Substitutions in a minibinder against a THAP4-like heme-binding beta-barrel domain

The starting design, a 69-residue minibinder, is modelled with its beta-sheet against strands of a THAP4-like heme-binding beta-barrel domain-containing protein from Pseudomonadota. All structures and outcomes here are computational predictions, not measurements.

Target sequence: MKKLLALGITAAISAPVMAEHSTIDGMDFGPLTPLVGTWKSVETGGVDMSPGQTDSAVGKGGPAVTPFYEVMTFEVAADATNASDQYLVALYYKQEVFRKADDSKFHDQRGYLIYDQENQIVYNSFCVPRTTCVTAEGPAGNTMILKASVRGIAESEYMTANAKTTDFIINMSISDDTLTYSQTTSLDIYGKPFAHTDTSTLEKVK

Starting binder: MSLLIITLESKGRFYVFVWDNGGFALVSPSSEVEYFKNLEELEEYIRETYSEEDAEELIRKIREALKSA

Predicted structure:
């Protein structure tokens, strides 16, 4: 009775078409739709805190802070159906990160940002040159928290032995022309836990 | 560990890292990085580096953010 009091209003929930986002190549990317295109760091860019290397000024395993800027691109990739049931649409993305101090590249990443409209889930599946890949997931929205535990992390035997990735979380916020994220990659490195942390703000290239 | 993002209208965005051992790092809007052993050293640096008005506002915002953390 009470559900039915959602009364044809919800009928009105013929709502699938009430959403403002359009399709691209016949696919509905929902809250991910604004991402398609190229994004560059705002003037203040981003900041990385990573475990210091052997010769680091902060000491081996100390909190080394590196200001950076980056370029990200998102493009329509493909759809997919899992187990005859879960329908997904994916954006392919490229992320290139450079030190502000000398313009050297110090992070490179390729991945898919993936939308499950029926279940309202977003996935972030990516790999980096350090031989680590991650699939993180969480509820869809313009602000998202996507998480991965060990099950969602694949890495080389060397990384597991010397810099094991134990957890991943990213908080992303997408608005018209602004993309902001903060993420933590939890490591067991140099015999102790380290919370490798990044935050960044990007604006869409017009 | 905590990361504070503090914006001064006159100067722009600062990042403040706060570690469990009581240490800090400050990243200026021009991307200069400085490290400090404690809050007293951070605040002294800020007063020495910025105008009295900007330093007072930045310190106030840092302290407010630390109380919320």
């Amino acid at each position: 009775m009470k559900k039915l009091l959602a009364l044809g209003i919800t009928a009105a929930i013929s709502a699938p078409v009430m959403a403002e986002h359009s399709t691209i190549d016949g696919m509905d990317f929902g809250p991910l739709t604004p991402l398609v295109g190229t994004w560059k760091s705002v003037e203040t860019g981003g900041v990385d805190m990573s475990p210091g290397q052997t010769d680091s000024a902060v000491g081996k395993g100390g909190p080394a802070v590196t200001p950076f800027y980056e370029v990200m691109t998102f493009e329509v990739a493909a759809d997919a159906t899992n187990a005859s049931d879960q329908y997904l649409v994916a954006l392919y993305y490229k992320q290139e990160v450079f030190r502000k101090a000398d313009d050297s590249k110090f992070h490179d990443q390729r991945g898919y940002l993936i939308y499950d409209q029926e279940n309202q889930i977003v996935y972030n599946s990516f790999c980096v040159p350090r031989t680590t890949c991650v699939t993180a997931e969480g509820p869809a929205g313009n602000t998202m928290i996507l998480k991965a535990s060990v099950r969602g992390i694949a890495e080389s035997e060397y990384m597991t032995a010397n810099a094991k990735t134990t957890d991943f979380i990213i908080n992303m916020s997408i608005s018209d022309d602004t993309l902001t994220y903060s993420q933590t990659t939890s490591l067991d490195i140099y015999g102790k836990p380290f919370a490798h942390t990044d935050t960044s703000t990007l604006e869409k290239v017009k | 560990m905590s990361l504070l993002i503090i914006t001064l209208e006159s100067k722009g965005r600062f990042y403040v890292f706060v570690w469990d051992n009581g240490g800090f790092a400050l990243v200026s809007p021009s991307s200069e990085v400085e490290y400090f052993k404690n809050l007293e050293e951070l605040e002294e640096y800020i007063r020495e580096t910025y105008s009295e008005e900007d330093a007072e506002e930045l310190i106030r915002k840092i302290r407010e953010a630390l109380k919320s953390a």

Binder strand 2 lies across target V47, M49, P63 and V65, with strand 1 beside target T199 and strand 4 beside target P67 and K100. Substitutions are always in the binder, and the contact partners named are the target's. Each mutant is built on and compared with the current lead, initially the starting design.

1. F17->L shrinks a strand 2 residue that packs against V47, M49 and V65. Predicted binding is essentially unchanged, and the substitution is not kept. The pose shifts, leaving L17 without steady contact, while binder L3 takes over M49 and T197 from binder M1.

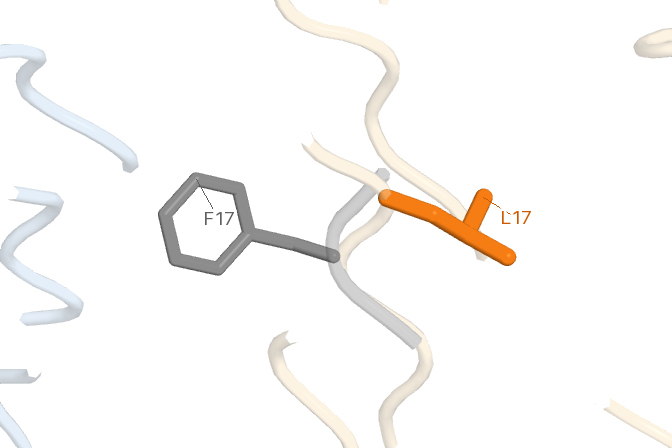
F17->L with the old binder laid onto the new pose, old side chain gray and new orange; target residues, blue in close-ups, are too distant to appear. These views use one predicted model apiece and draw its polar contacts as dashes; the description keeps to bonds found in a majority of the models.

2. I5->M, Y15->E, F17->Y and Y35->K come together. I5 grazes T199, Y15 and F17 cover V47, and Y15 and Y35 hydrogen-bond to the backbone of G45 and V65, respectively. The mutant shows a large predicted loss of affinity and is dropped. No reliable pose emerges, possibly because charges replace tyrosines on a largely nonpolar surface.

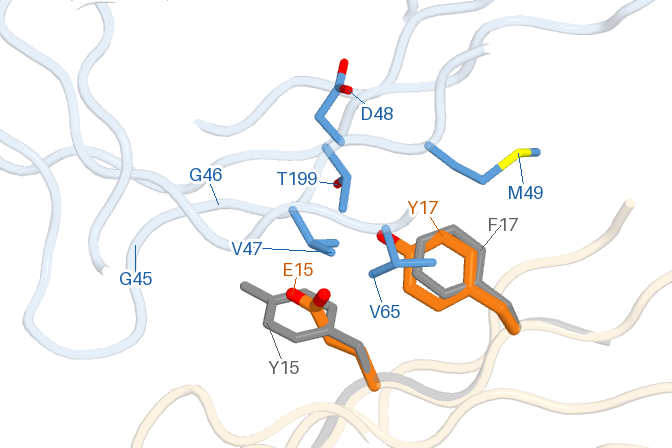
Y15->E and F17->Y laid onto the earlier pose, near target G45, V47, M49 and V65.

3. R13->N and W19->Y alter strand 2, where R13 contacts T44 and hydrogen-bonds to T201, and W19 rests on P63. I46->L and S68->K alter helix positions without steady contacts. The mutant is predicted to bind more loosely and is discarded. Its placement is uncertain, so contacts cannot explain the loss.

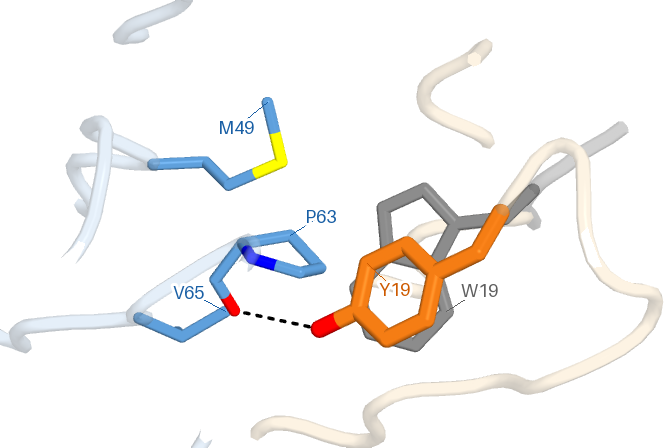
W19->Y near target M49, P63 and V65.

4. L3->V, Y15->F, F17->W and S31->D change residues touching T199, G45, V47 and K100, among others. The computed verdict is a large loss, and the lead stands. The model settles on no pose; the missing tyrosine hydroxyl or the bulky tryptophan could contribute.

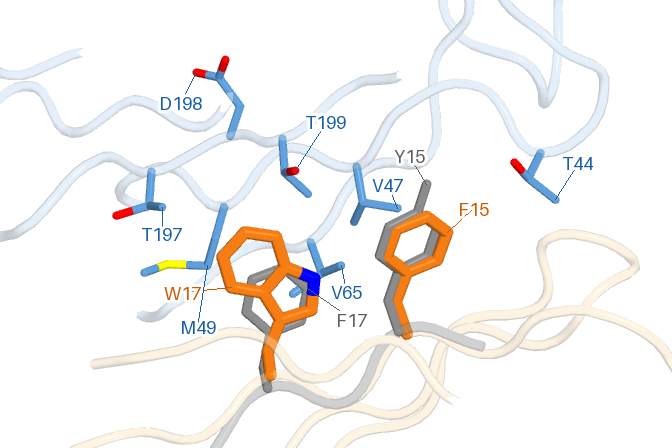
F17->W and Y15->F near target T44, V47, M49 and T199.

5. F17->S removes the ring from V47, M49 and V65. The substitution is predicted to leave binding about the same and is not kept. S17 touches only M49, while binder L3 and V27 now pack against V47, which may compensate.

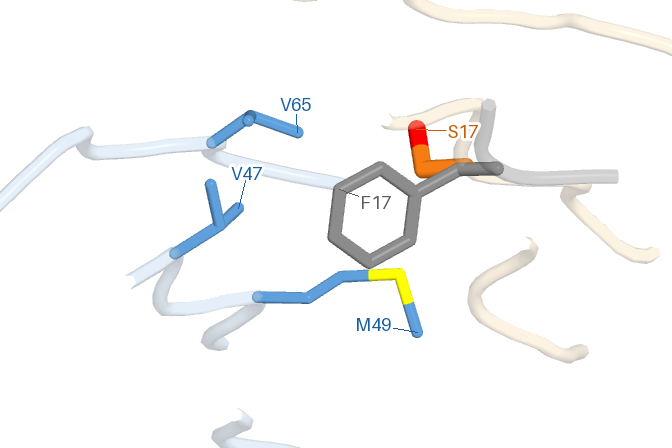
F17->S near target V47, M49 and V65.

6. L3->D and Y15->V replace residues that both lie against T199. The mutant shows a predicted loss of affinity and is dropped. It has no dependable pose, perhaps because aspartate is costly to bury and valine cannot make the tyrosine's hydrogen bond.

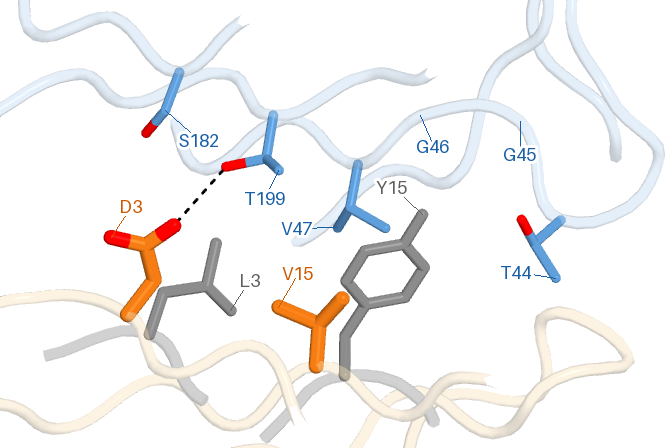
Y15->V and L3->D near target G45, V47 and T199.

7. W19->F trims the aromatic residue on P63. This mutant is predicted to bind more tightly and becomes the current lead. F19 keeps the same partner, so the contacts do not explain the gain; the smaller, wholly nonpolar ring may simply fit better.

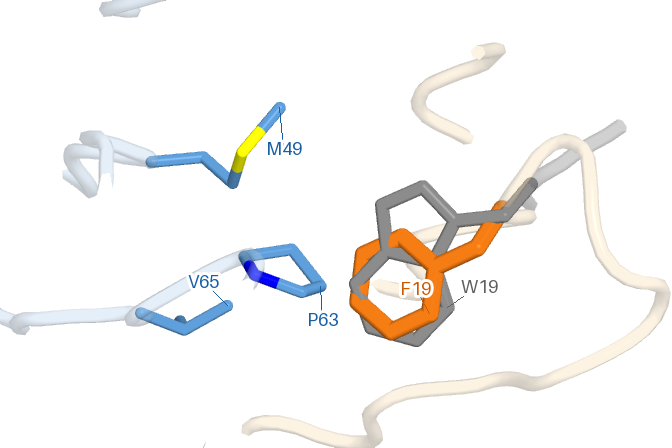
W19->F near target M49, P63 and V65.

8. L3->A, Y15->W, F17->Y and V27->T alter residues over T199, V47 and V65; V27, on strand 3, makes only glancing contact. The predicted result is a large loss, and nothing is kept. No pose is reliable, and the cause cannot be assigned to any one substitution.

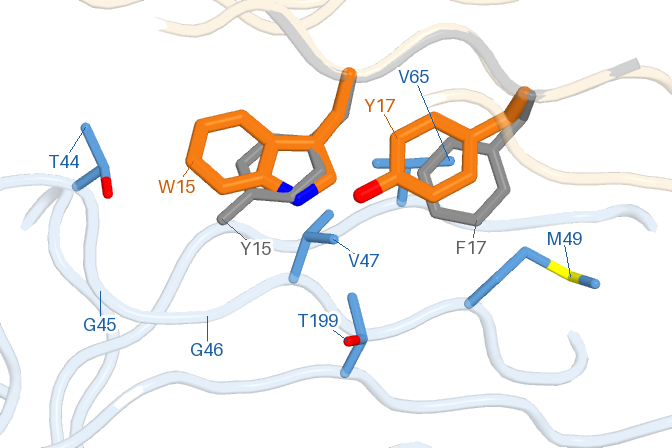
F17->Y and Y15->W laid onto the earlier pose, near target V47, M49, V65 and T199.

9. F19->K replaces the ring on P63, and V27->A shortens the valine near V47, V65 and P67. The pair is predicted to weaken binding sharply and is rejected. The model cannot place the binder with confidence, plausibly because a charge and a gap both disturb nonpolar packing.

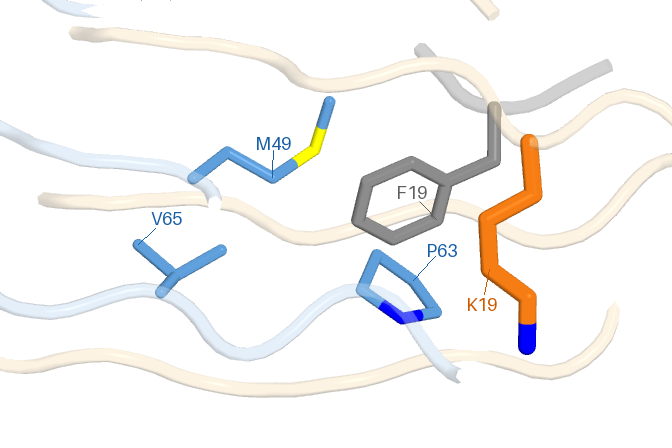
F19->K near target M49, P63 and V65.

10. V27->K alone changes the valine that brushes V47, V65 and P67. The mutant shows a large predicted loss of affinity and is dropped. No trustworthy pose remains. Although valine contributes little contact, the position probably sits too close to this hydrophobic patch for a long, charged side chain.

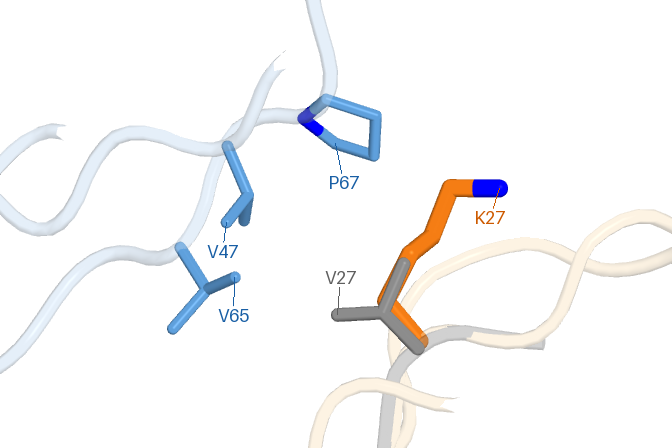
V27->K laid onto the earlier pose, near target V47, V65 and P67.

11. M1->S shortens the terminal residue on M49 and T197, and F17->L again alters the contact with V47, M49 and V65. The mutant is predicted to bind more tightly, and both substitutions are carried forward. L17 now holds all of phenylalanine's partners, while S1 only skims A195. Binder L3 moves from T199 to M49, and binder I5 reaches V47 and T197. F17->L alone was neutral before W19->F, so the gain may depend on the combination.

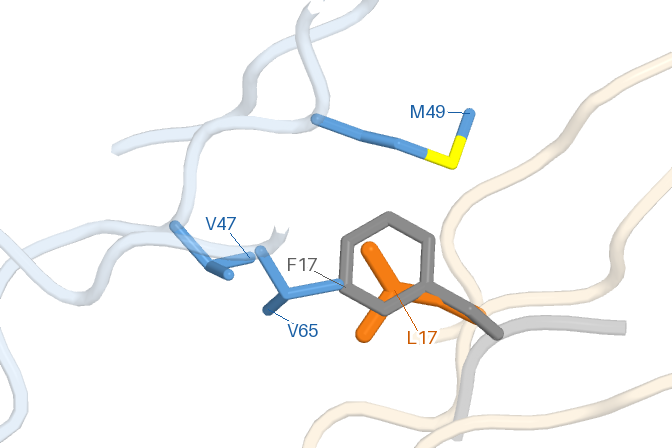
F17->L near target V47, M49 and V65.

12. L3->I, R13->Q, S31->D and A69->L come together. In the lead, L3 touches M49, F194 and A195, R13 reaches T44 and T201, S31 touches P67 and hydrogen-bonds to K100, and A69 has no steady contact. The computed verdict is a gain, and this mutant becomes the current lead. I3 lies along V47, T197, D198 and T199, which binder I5 no longer holds. D31 forms a salt bridge with K100, Q13 retains only T44, and L69 stays off the interface. The strand-favoring isoleucine and the charge pair are plausible contributors, but neither is isolated.

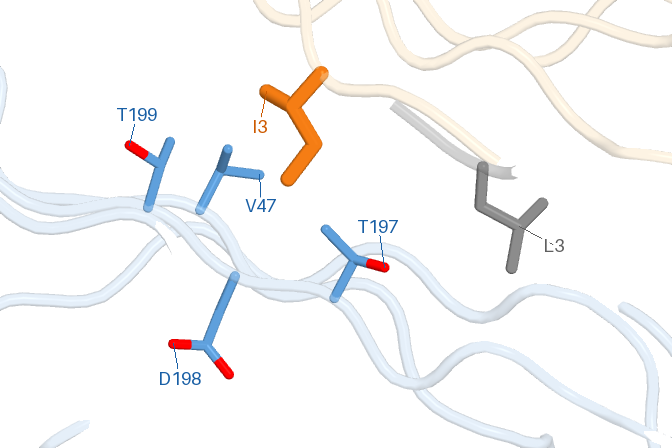
L3->I with the old binder laid onto the new pose, near target V47, T197, D198 and T199.

13. D31->Q and V33->A alter strand 4, where D31 pairs with K100 and V33 covers V65 and P67. They are predicted to weaken binding greatly and are not kept. Q31 makes a hydrogen bond in place of the salt bridge, both positions lose P67, and binder Y15 loses a hydrogen bond to the T44 backbone. Weaker charge pairing and thinner packing may both matter.

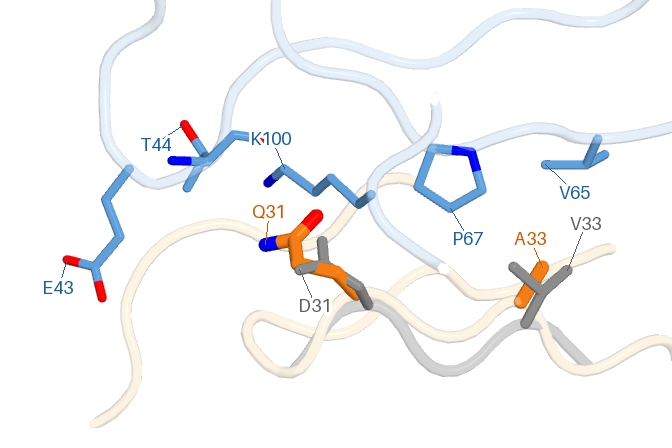
D31->Q and V33->A near target V65, P67 and K100.

14. L17->M changes the leucine on V47, M49 and V65. The mutant shows no appreciable change in predicted affinity, so leucine stays. M17 keeps V47 and V65 but not M49, consistent with a tolerant position.

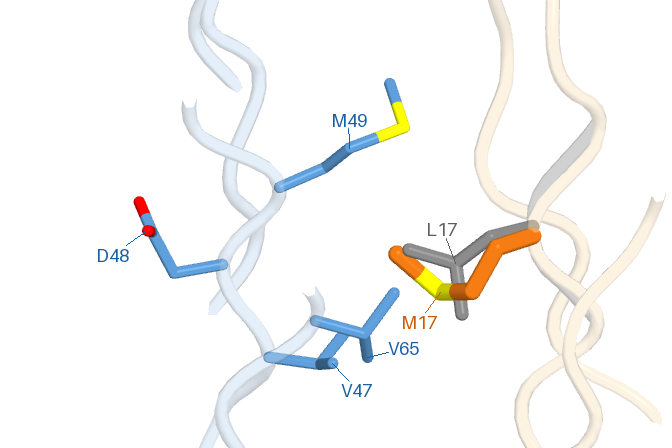
L17->M near target V47, M49 and V65.

15. I3->L, Y15->F, F19->L and D31->S are combined. I3 lines T197 to T199, Y15 bonds to the T44 and G45 backbone, F19 now spans M49, P63 and V65, and D31 pairs with K100. The mutant is predicted to bind much more loosely and is discarded. L3 gives up T197 and D198, F15 keeps its packing without the hydrogen bonds, L19 reaches only P63, and S31 trades the salt bridge for a hydrogen bond. These losses probably add up.

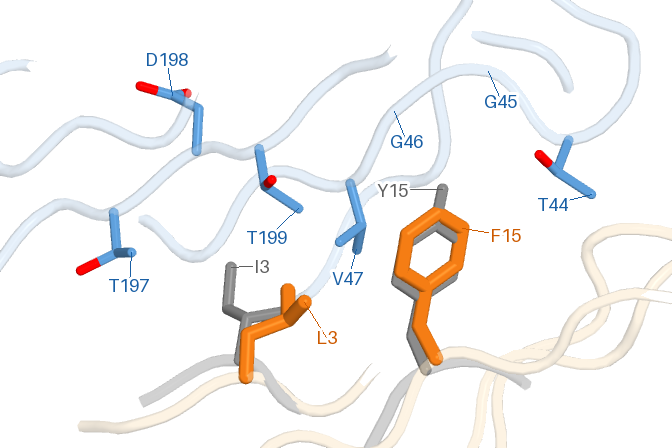
Y15->F and I3->L near target T44, G45, V47 and T199.

16. S1->N enlarges the terminal residue on M49. The predicted effect is neutral, and serine is retained. N1 adds packing and a backbone hydrogen bond with A195, which may be worth little at a flexible chain end.

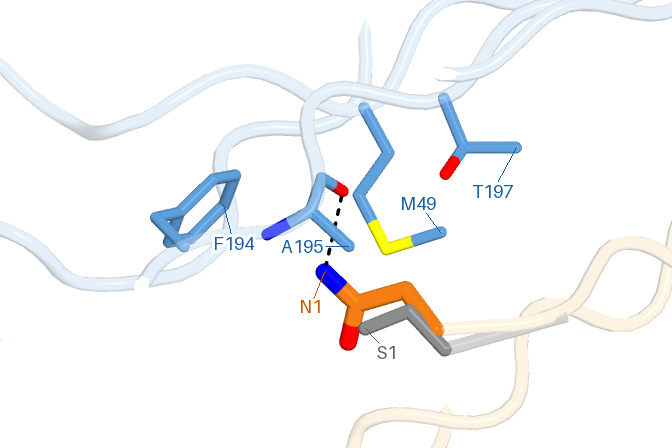
S1->N near target M49 and A195.

The best design is mutant 12, carrying M1->S, L3->I, R13->Q, F17->L, W19->F, S31->D and A69->L. Its interface is modelled with confidence, and its predicted binding is far better than that of the starting design.

Final binder: SSILIITLESKGQFYVLVFDNGGFALVSPSDEVEYFKNLEELEEYIRETYSEEDAEELIRKIREALKSL

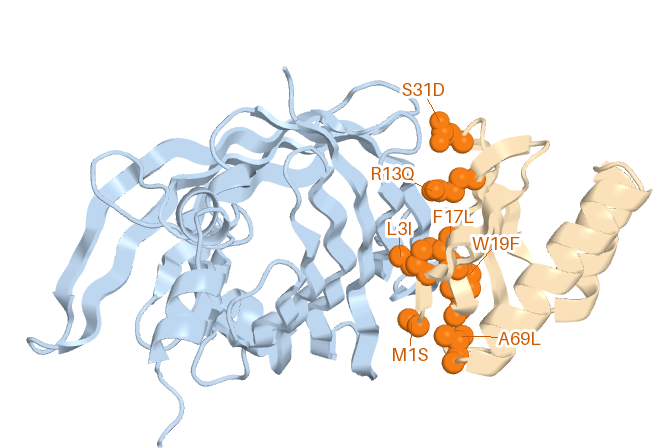
The final complex, with the target pale blue, the binder pale orange and side chains that differ from the start as orange spheres.

The predictions favor a nonpolar sheet face over target V47, M49, P63, V65 and P67, with polar contacts at its edges. Binder position 19 prefers phenylalanine to tryptophan, the only gain traced to a single substitution. Position 17 tolerates leucine, phenylalanine, methionine or even serine, although tyrosine and tryptophan appear only in losing combinations.

With less certainty, since these positions change only in combinations, the predictions favor binder I3 along target T197 to T199, Y15 bonding to the T44 and G45 backbone, D31 opposite K100, V33 over V65 and P67, and Y35 against V58 and the V65 backbone. They disfavor lysine at position 27, where valine serves, and more tentatively any added charge over the hydrophobic patch or replacement of Y15.